# Reading a nanobody interface with a DUF2007 protein

The starting design is a nanobody (VHH) modelled against a mostly helical patch of its target, a DUF2007 domain-containing protein from Gammaproteobacteria.

Target sequence: MALITIAKLHDMTLAQLVRMKFEIEDIPVHLGSEGFASLLGAETGFSALRIQVPEAFEARARAVFDELMAQIDSA

Starting nanobody: QVQLQESGGGLVQPGGSLRLSCAASGSTSGIRIMGWYRQAPGKQRELVAAIVRSGIPLYADSVKGRFTISRDNAKNTVYLQMNSLKPEDTAVYYCTAWDSETGESYWGQGTQVTVSS

Co-folded model of the target and the binder:
């Protein structure tokens, strides 16, 4: 089962919110890290956090992600 | 910059209730998410609850139905009402805020919640 990246986020709190939403929707999710934060061992200042899901879940994951982002952006 | 001021932690018996507060001050206009993490000794931090500026809440499964997050946007304050507390809820609770305009997140100093049997 191949994982695909559907989004790259630059904040831990936002990334964890996305993971929480995906878990509620029963979408398997993995947060992958990249950049300098992994080398330093610190969990602050990540250059990117990849939201990764199995390929079979891509369409559902993108729809849920877009809905959540719209909710965050609404006044 | 944003400062977060937490209050409301303490010692409570199982089944009891506590209400945590976190007030944000400073340059708060870009804050779109506020929430609470917790960390028990020897465990990783976990996001417990979060609320977006529009008022839509999200909860971890472990607290759903027992905890309620709410937000007063006029005061830039988030609240966590914790009911039916269990010993496994014992942790340091950290307030967090995310600013969508700068991409920065902020953390409070933490407040201890202890549920003793």
């Amino acid at each position: 089962m191949a994982l695909i990246t559907i989004a790259k986020l630059h904040d831990m709190t936002l990334a964890q919110l996305v993971r929480m939403k995906f878990e509620i929707e029963d979408i398997p999710v993995h947060l992958g890290s990249e950049g300098f934060a992994s080398l330093l061992g610190a969990e602050t200042g990540f250059s990117a956090l990849r939201i990764q899901v199995p390929e079979a879940f891509e369409a559902r994951a993108r729809a849920v992600f877009d809905e959540l982002m719209a909710q965050i952006d609404s006044a | 910059q944003v400062q977060l001021q937490e209050s409301g932690g303490g010692l409570v018996q199982p089944g009891g209730s506590l209400r945590l507060s976190c007030a944000a001050s400073g340059s708060t206009s870009g804050i779109r998410i506020m929430g609470w993490y917790r960390q028990a000794p020897g465990k990783q931090r976990e996001l417990v609850a979060a609320i977006v500026r529009s008022g839509i809440p999200l909860y971890a499964d472990s607290v759903k139905g027992r905890f309620t997050i709410s937000r007063d946007n006029a005061k830039n304050t988030v609240y966590l009402q914790m009911n039916s507390l269990k010993p496994e809820d014992t942790a340091v609770y950290y307030c967090t805020a995310w600013d969508s305009e700068t991409g920065e997140s902020y953390w409070g100093q933490g407040t201890q919640v202890t549920v003793s049997s």

Numbering runs sequentially along each chain, without an antibody scheme. The binder's CDR1 sets I33 against target L17 and I72, while in CDR2, V52, I56 and L58 meet target I72, Q71 and L17, respectively. Framework residues Y37 and L47 cover target Q16, with L47 also reaching M20. In CDR3, W98 lies against target D11 and L14, T96 hydrogen-bonds to target T13, and S105 to target D11.

All structures and outcomes here are computed, and none has been confirmed by experiment. Each candidate is made from the running best, initially the starting design, and compared with it.

## V52S

Binder V52 in CDR2 rests against target I72. What happens when it becomes a small, polar serine?

Prediction: The change is expected to reduce affinity and is dropped. No reliable pose emerges, but serine probably offers too little nonpolar surface to I72.

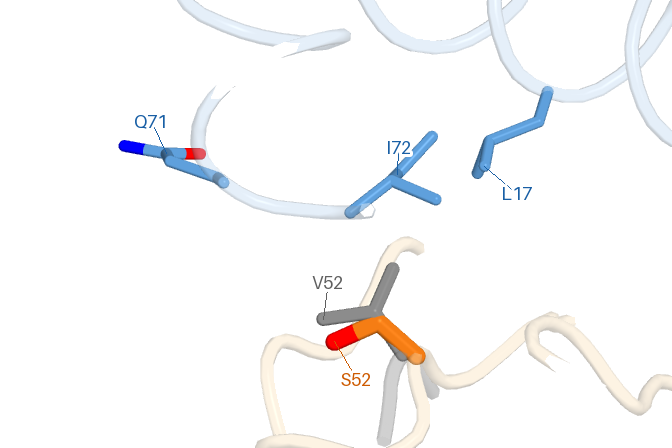
V52S near target L17, Q71 and I72, with the old side chain gray, the new one orange and target residues blue. Throughout, dashed lines are the polar contacts of just the one model drawn; only those that persist from model to model count as bonds in the text.

## I33L

Binder I33 in CDR1 touches target L17 and I72. Can its isomer leucine stand in?

Prediction: This candidate is less likely to bind, by the model, so I33 stays. Its placement is uncertain; moving the side chain's branch point may spoil a close fit.

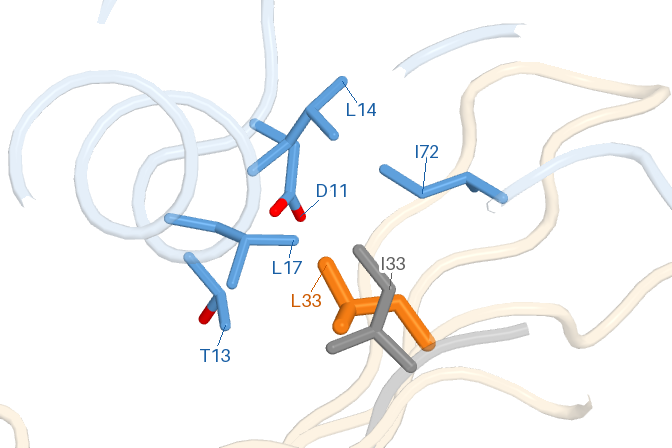
I33L beside target D11, T13, L14, L17 and I72.

## V52Q/W98N

Binder V52 meets target I72, and W98 in CDR3 covers target D11 and L14. How do two polar amides fare?

Prediction: The pair is predicted to be harmful and is discarded. Lost hydrophobic packing is a plausible cause, but there is no dependable pose, and neither change can be blamed alone.

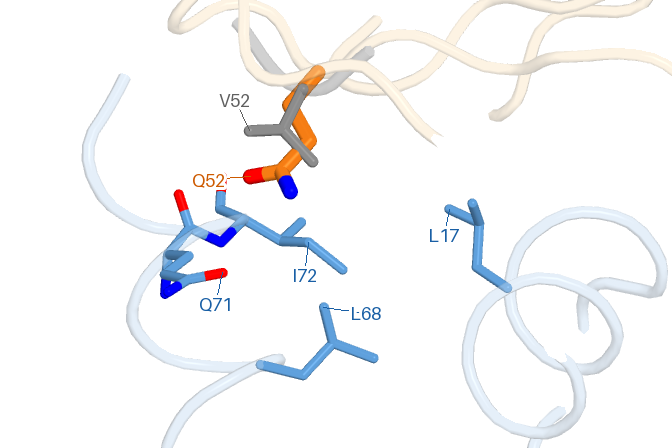
V52Q with target L17, L68, Q71 and I72.

## S105N

Binder S105 in CDR3 hydrogen-bonds to target D11. What does asparagine, another hydrogen-bond donor, do here?

Prediction: Affinity is expected to fall, and serine remains. The complex cannot be placed with confidence, though the larger amide may not fit where the short hydroxyl does.

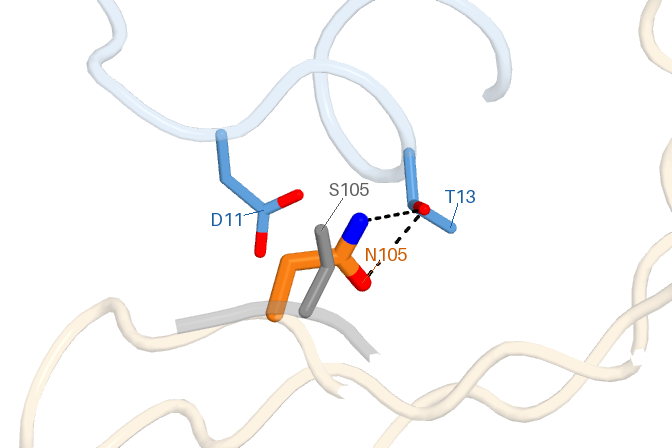
S105N next to target D11 and T13.

## W98F

Binder W98 lays its double ring against target D11 and L14. What follows from shrinking it to phenylalanine?

Prediction: The change is predicted to be harmless but brings no gain, so W98 stays. A smaller aromatic ring may suffice, although its contacts remain unresolved.

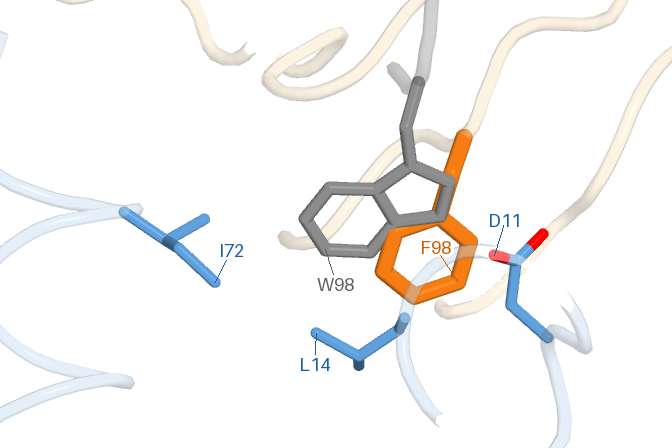
W98F among target D11, L14 and I72.

## L58M

Binder L58 in CDR2 contacts target L17, on a helix. How does the longer, unbranched methionine compare?

Prediction: It is expected to enhance affinity, and this candidate becomes the running best. M58 keeps target L17 and also reaches M20, K21, I24 and L68. Its flexible chain probably adapts to this largely hydrophobic patch, where even lysine can offer a nonpolar stem.

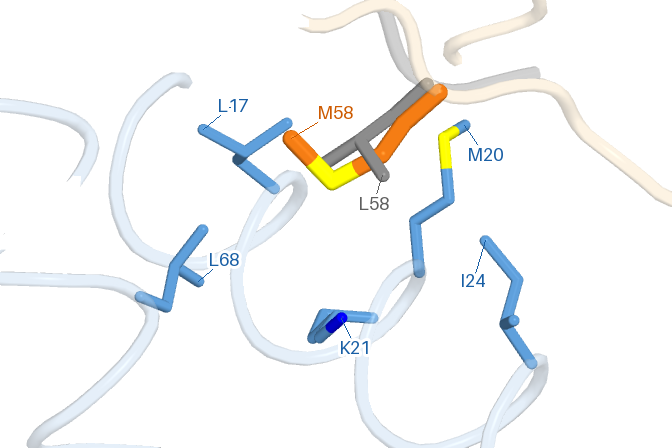
L58M with target L17, M20, K21, I24 and L68.

## S105H

In the running best, binder S105 hydrogen-bonds to target D11 and T13, and its backbone also bonds to D11. What if histidine takes its place?

Prediction: The change is predicted to be very harmful and is rejected. No trustworthy pose results, but a ring is probably too bulky to reproduce serine's compact network.

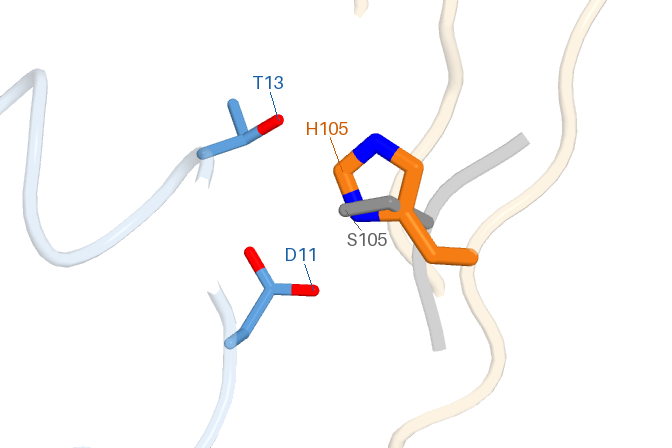
S105H beside target D11 and T13.

## I33L alongside M58

Binder I33 still touches target L17 and I72. Does leucine behave differently now that the binder carries M58?

Prediction: It is again expected to reduce affinity, and I33 is retained. The pose is again uncertain, but the repeated result suggests that shape matters here as well as hydrophobicity.

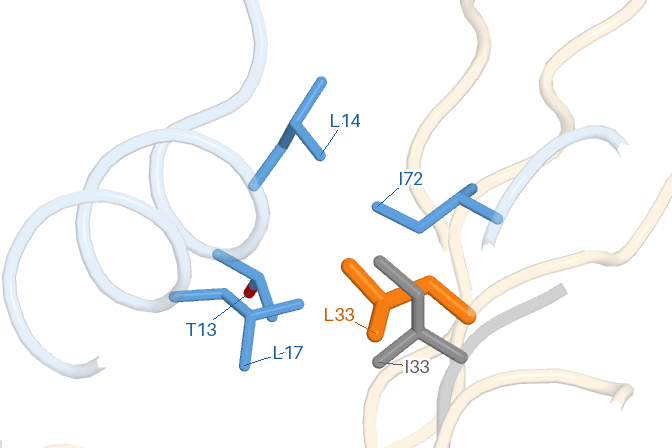
I33L near target T13, L14, L17 and I72.

## E104S

Binder E104 in CDR3 only grazes target D11. Does swapping it for serine matter?

Prediction: The change is predicted to be helpful and joins the running best. S104 makes equally faint contact with D11, so contacts do not explain the gain. Removing a negative charge near the aspartate may ease repulsion.

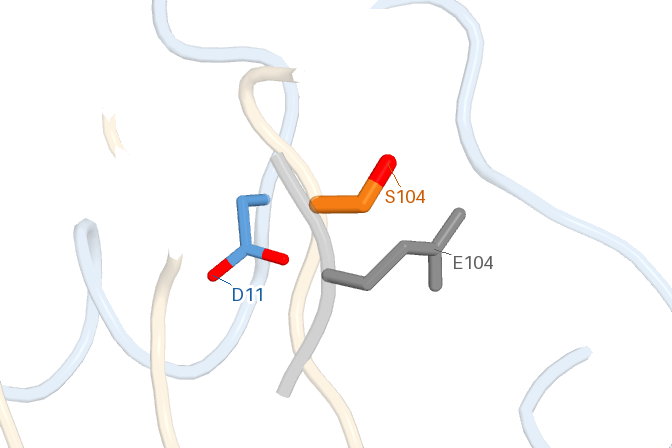
E104S with target D11.

## T102I

Binder T102 in CDR3 has no consistent contact with the target. What does a hydrophobic isoleucine bring?

Prediction: Affinity is expected to stay about the same, and T102 is kept. Isoleucine finds no lasting partner either, which probably explains the indifference.

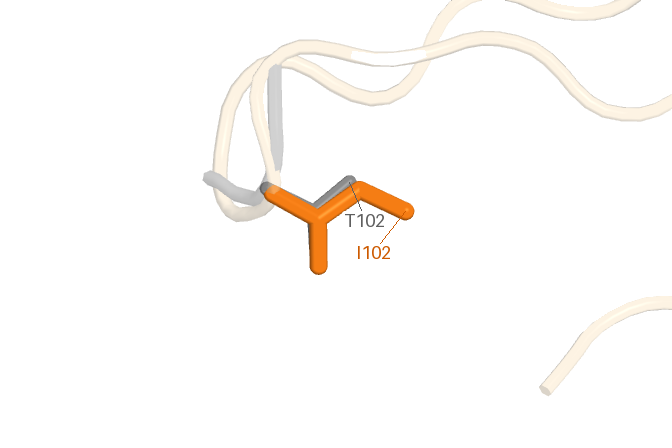
T102I, with no target residue close enough to draw.

## T96Y

Binder T96 in CDR3 hydrogen-bonds to target T13. Can tyrosine, which also bears a hydroxyl, fill the role?

Prediction: By the model, this candidate is far less likely to bind, and it is set aside. Its arrangement is unresolved, but the ring would carry the hydroxyl much farther out and may crowd the interface.

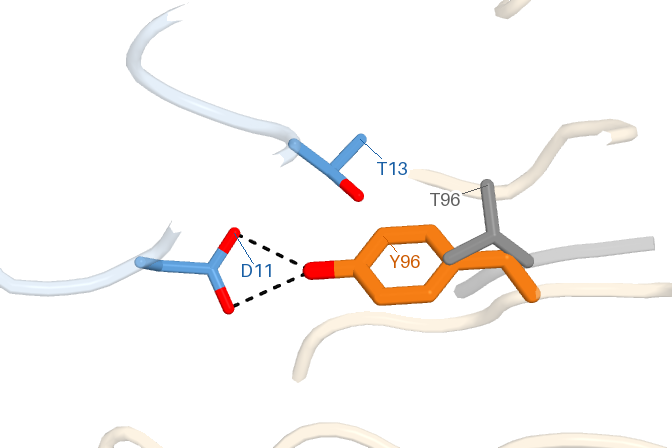
T96Y near target D11 and T13.

## Y59F

Binder Y59 in CDR2 brushes target M20 and I24. What is the effect of removing its hydroxyl?

Prediction: The removal is predicted to be harmless, with no advantage to carry forward. F59 skims the same residues, suggesting that the hydroxyl adds little to the interface.

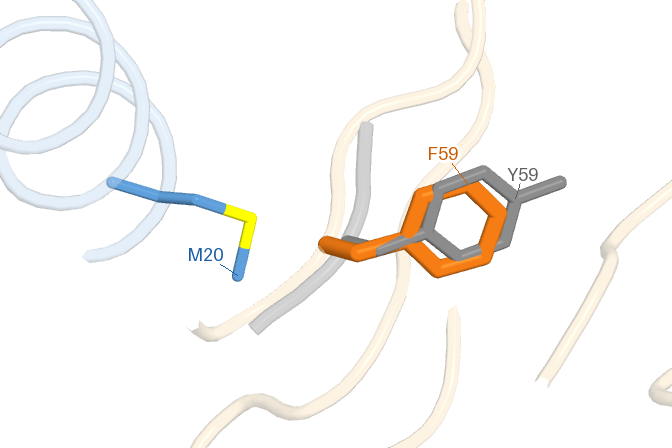
Y59F beside target M20.

## M58L/S105D

Binder M58 spans target L17, M20, K21, I24 and L68, while S105 bonds to target D11 and T13. How does leucine at the first site combine with aspartate at the second?

Prediction: The pair is expected to reduce affinity sharply and is not kept. L58 loses target I24 and L68. D105 bonds to target T13 and the backbone of M12 and T13, but no longer to D11. Elsewhere, binder W98 gains packing against target T13, Y37 loses it, and binder R32 loses its packing with target I72. Shorter reach and repulsion from D11 may both contribute, in unknown shares.

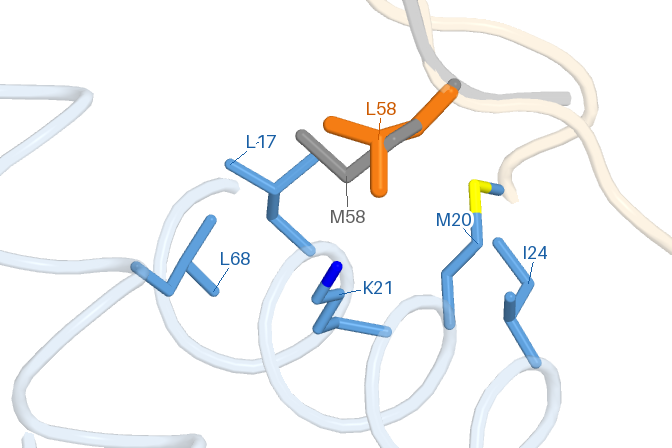
M58L with target L17, M20, K21, I24 and L68.

## V52L/S100R

Binder V52 touches target I72, whereas S100 in CDR3 has no stable partner. What comes of introducing leucine and arginine together?

Prediction: This candidate is more likely to bind, by the model, and both changes enter the running best. L52 contacts target Q71 as well as I72, and R100 lies against target D73, forming a salt bridge. Binder R32 also gains a hydrogen bond to the backbone of target I72. Broader packing and charge pairing could each help, but this candidate cannot separate them.

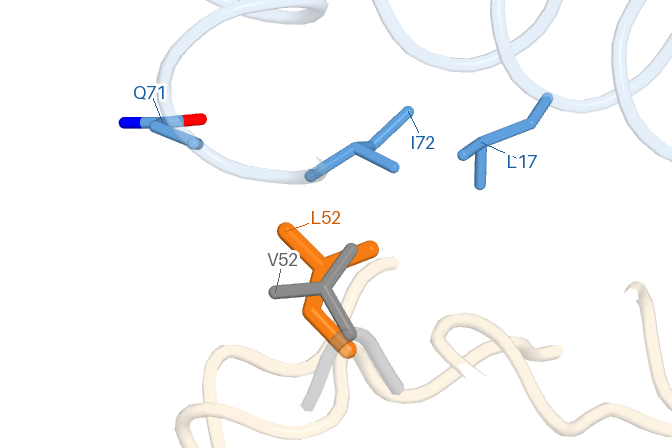
V52L near target L17, Q71 and I72.

## S54I

Binder S54 in CDR2 makes no regular contact with the target. How does isoleucine fare here?

Prediction: It is expected to enhance affinity and is carried forward. I54 settles against target Q71 and S74, where a helix gives way to a loop. The larger side chain probably bridges a gap that serine leaves open.

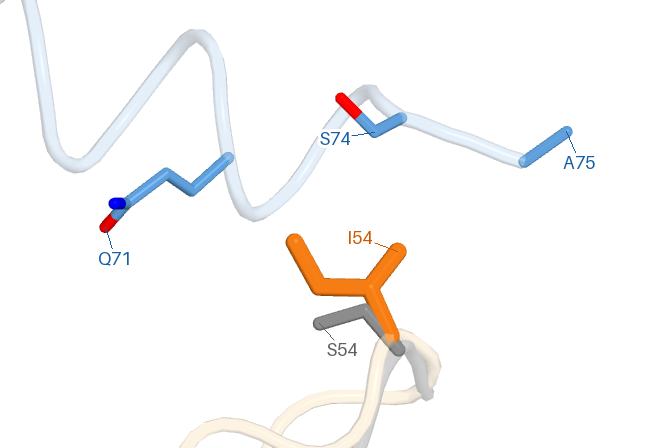
S54I beside target Q71, S74 and A75.

## S105Y

Binder S105 retains its hydrogen bonds to target D11 and T13. What happens when its hydroxyl sits on a tyrosine ring instead?

Prediction: A large loss of affinity is expected, so serine stays. Y105 presses against both residues and bonds to T13, but the bonds to D11 vanish. Binder Y37 loses packing with target T13 and Q16, as does M58 with target M20. New contacts, from binder R32 to target D73 and S74 and from binder A50 to target L17, do not appear to compensate. The bulky ring seems to shift the whole binder.

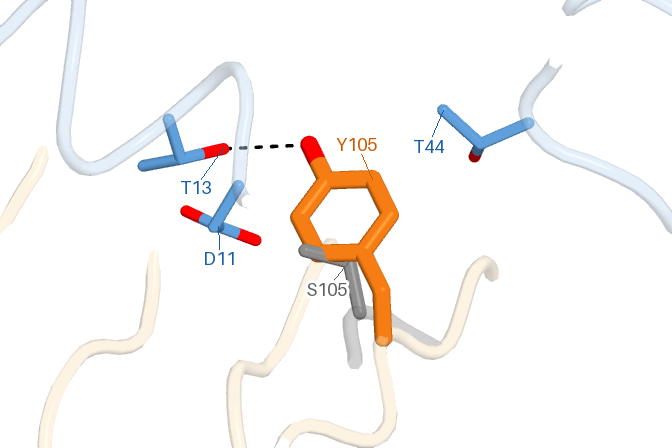
S105Y with target D11, T13 and T44, the old binder overlaid on the new pose.

## I54V

Binder I54 leans on target Q71 and S74. Does trimming it by one carbon make a difference?

Prediction: Valine is predicted to be harmless, though the running best keeps I54. V54 holds S74 but loses Q71, suggesting that the latter contact is dispensable at this position.

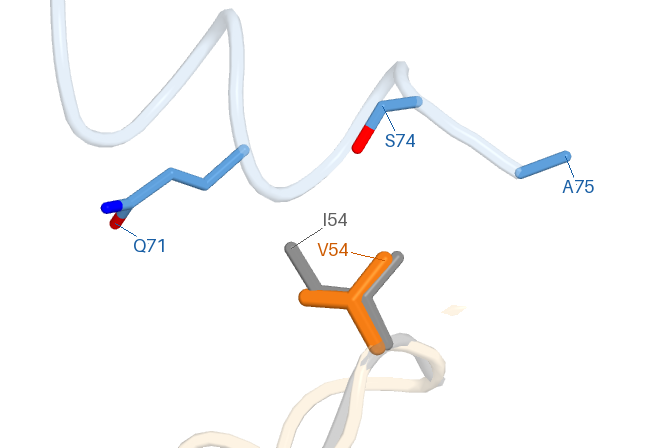
I54V near target Q71, S74 and A75.

## M58D

Binder M58 covers target L17, M20, I24 and L68, along with the positively charged K21. What does a negative aspartate do there?

Prediction: The change is predicted to be harmful, and M58 remains. D58 forms a salt bridge with K21 but keeps packing only with L17. One charge pair apparently cannot replace broad hydrophobic coverage.

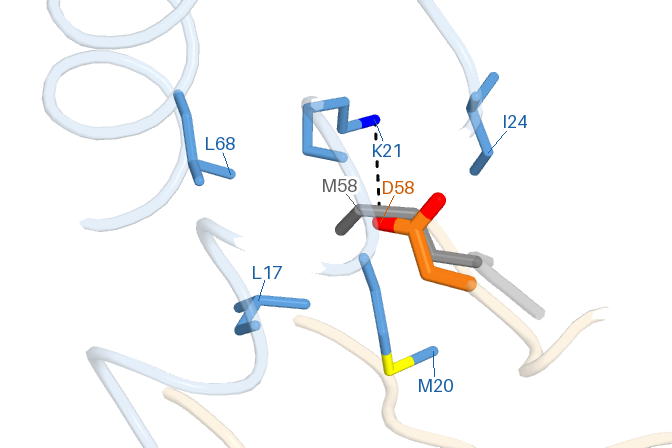
M58D among target L17, M20, K21, I24 and L68.

## L52V

Binder L52 contacts target Q71 and I72. What happens if valine returns while binder R100 and I54 remain?

Prediction: The reversal is expected to reduce affinity greatly, so L52 stays. V52 touches only I72. This isolates a contribution from leucine in the current design, probably through its longer reach, while that of R100 alone remains untested.

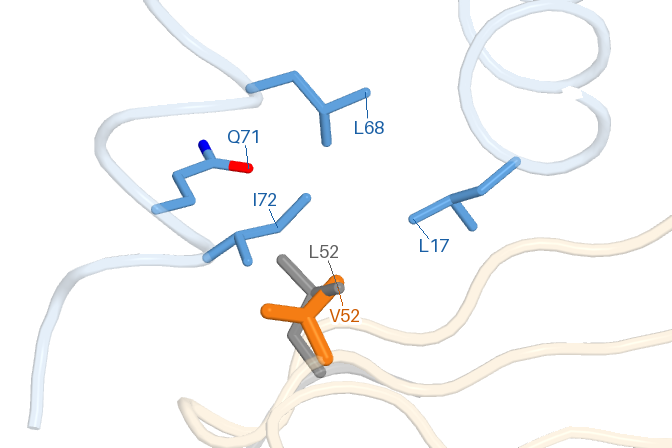
L52V with target L17, L68, Q71 and I72.

## The final design

The overall best carries V52L/S54I/L58M/S100R/E104S. By the model, it is far more likely to bind than the starting design, and its interface is predicted with confidence.

Final nanobody: QVQLQESGGGLVQPGGSLRLSCAASGSTSGIRIMGWYRQAPGKQRELVAAILRIGIPMYADSVKGRFTISRDNAKNTVYLQMNSLKPEDTAVYYCTAWDRETGSSYWGQGTQVTVSS

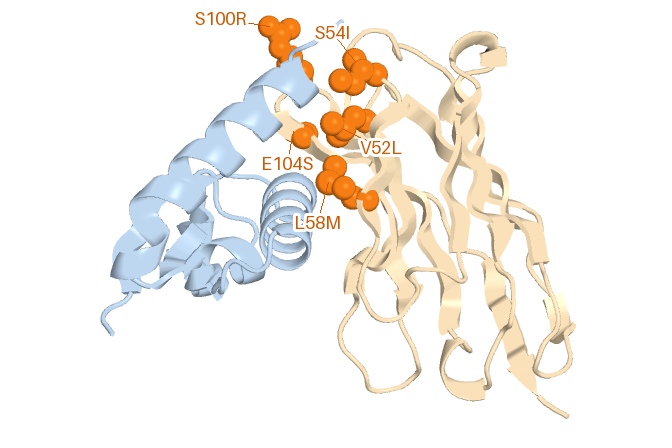
The whole final complex, with the target pale blue, the binder pale orange and side chains that differ from the start as orange spheres.

## What this target wants from a binder

Along the target's helices, the predictions favor hydrophobic side chains of suitable shape and reach: binder I33 against target L17 and I72, L52 against target Q71 and I72, and M58 across target L17, M20, K21, I24 and L68. Either isoleucine or valine serves at binder position 54, and either tryptophan or phenylalanine at 98. Binder R32, Y37, L47 and I56 also line the interface, but no alternatives are tested.

Around target D11 and T13, the predictions favor the small hydroxyl residues of binder T96 and S105, with serine preferred to glutamate at 104. Binder R100 pairs with target D73, though its separate value is unknown.

The changes to avoid, by the model, are bulky replacements at binder positions 96 and 105, even asparagine at 105, leucine at 33, and shorter or polar side chains at 52 and 58. Negative charge near target D11 also looks unfavorable.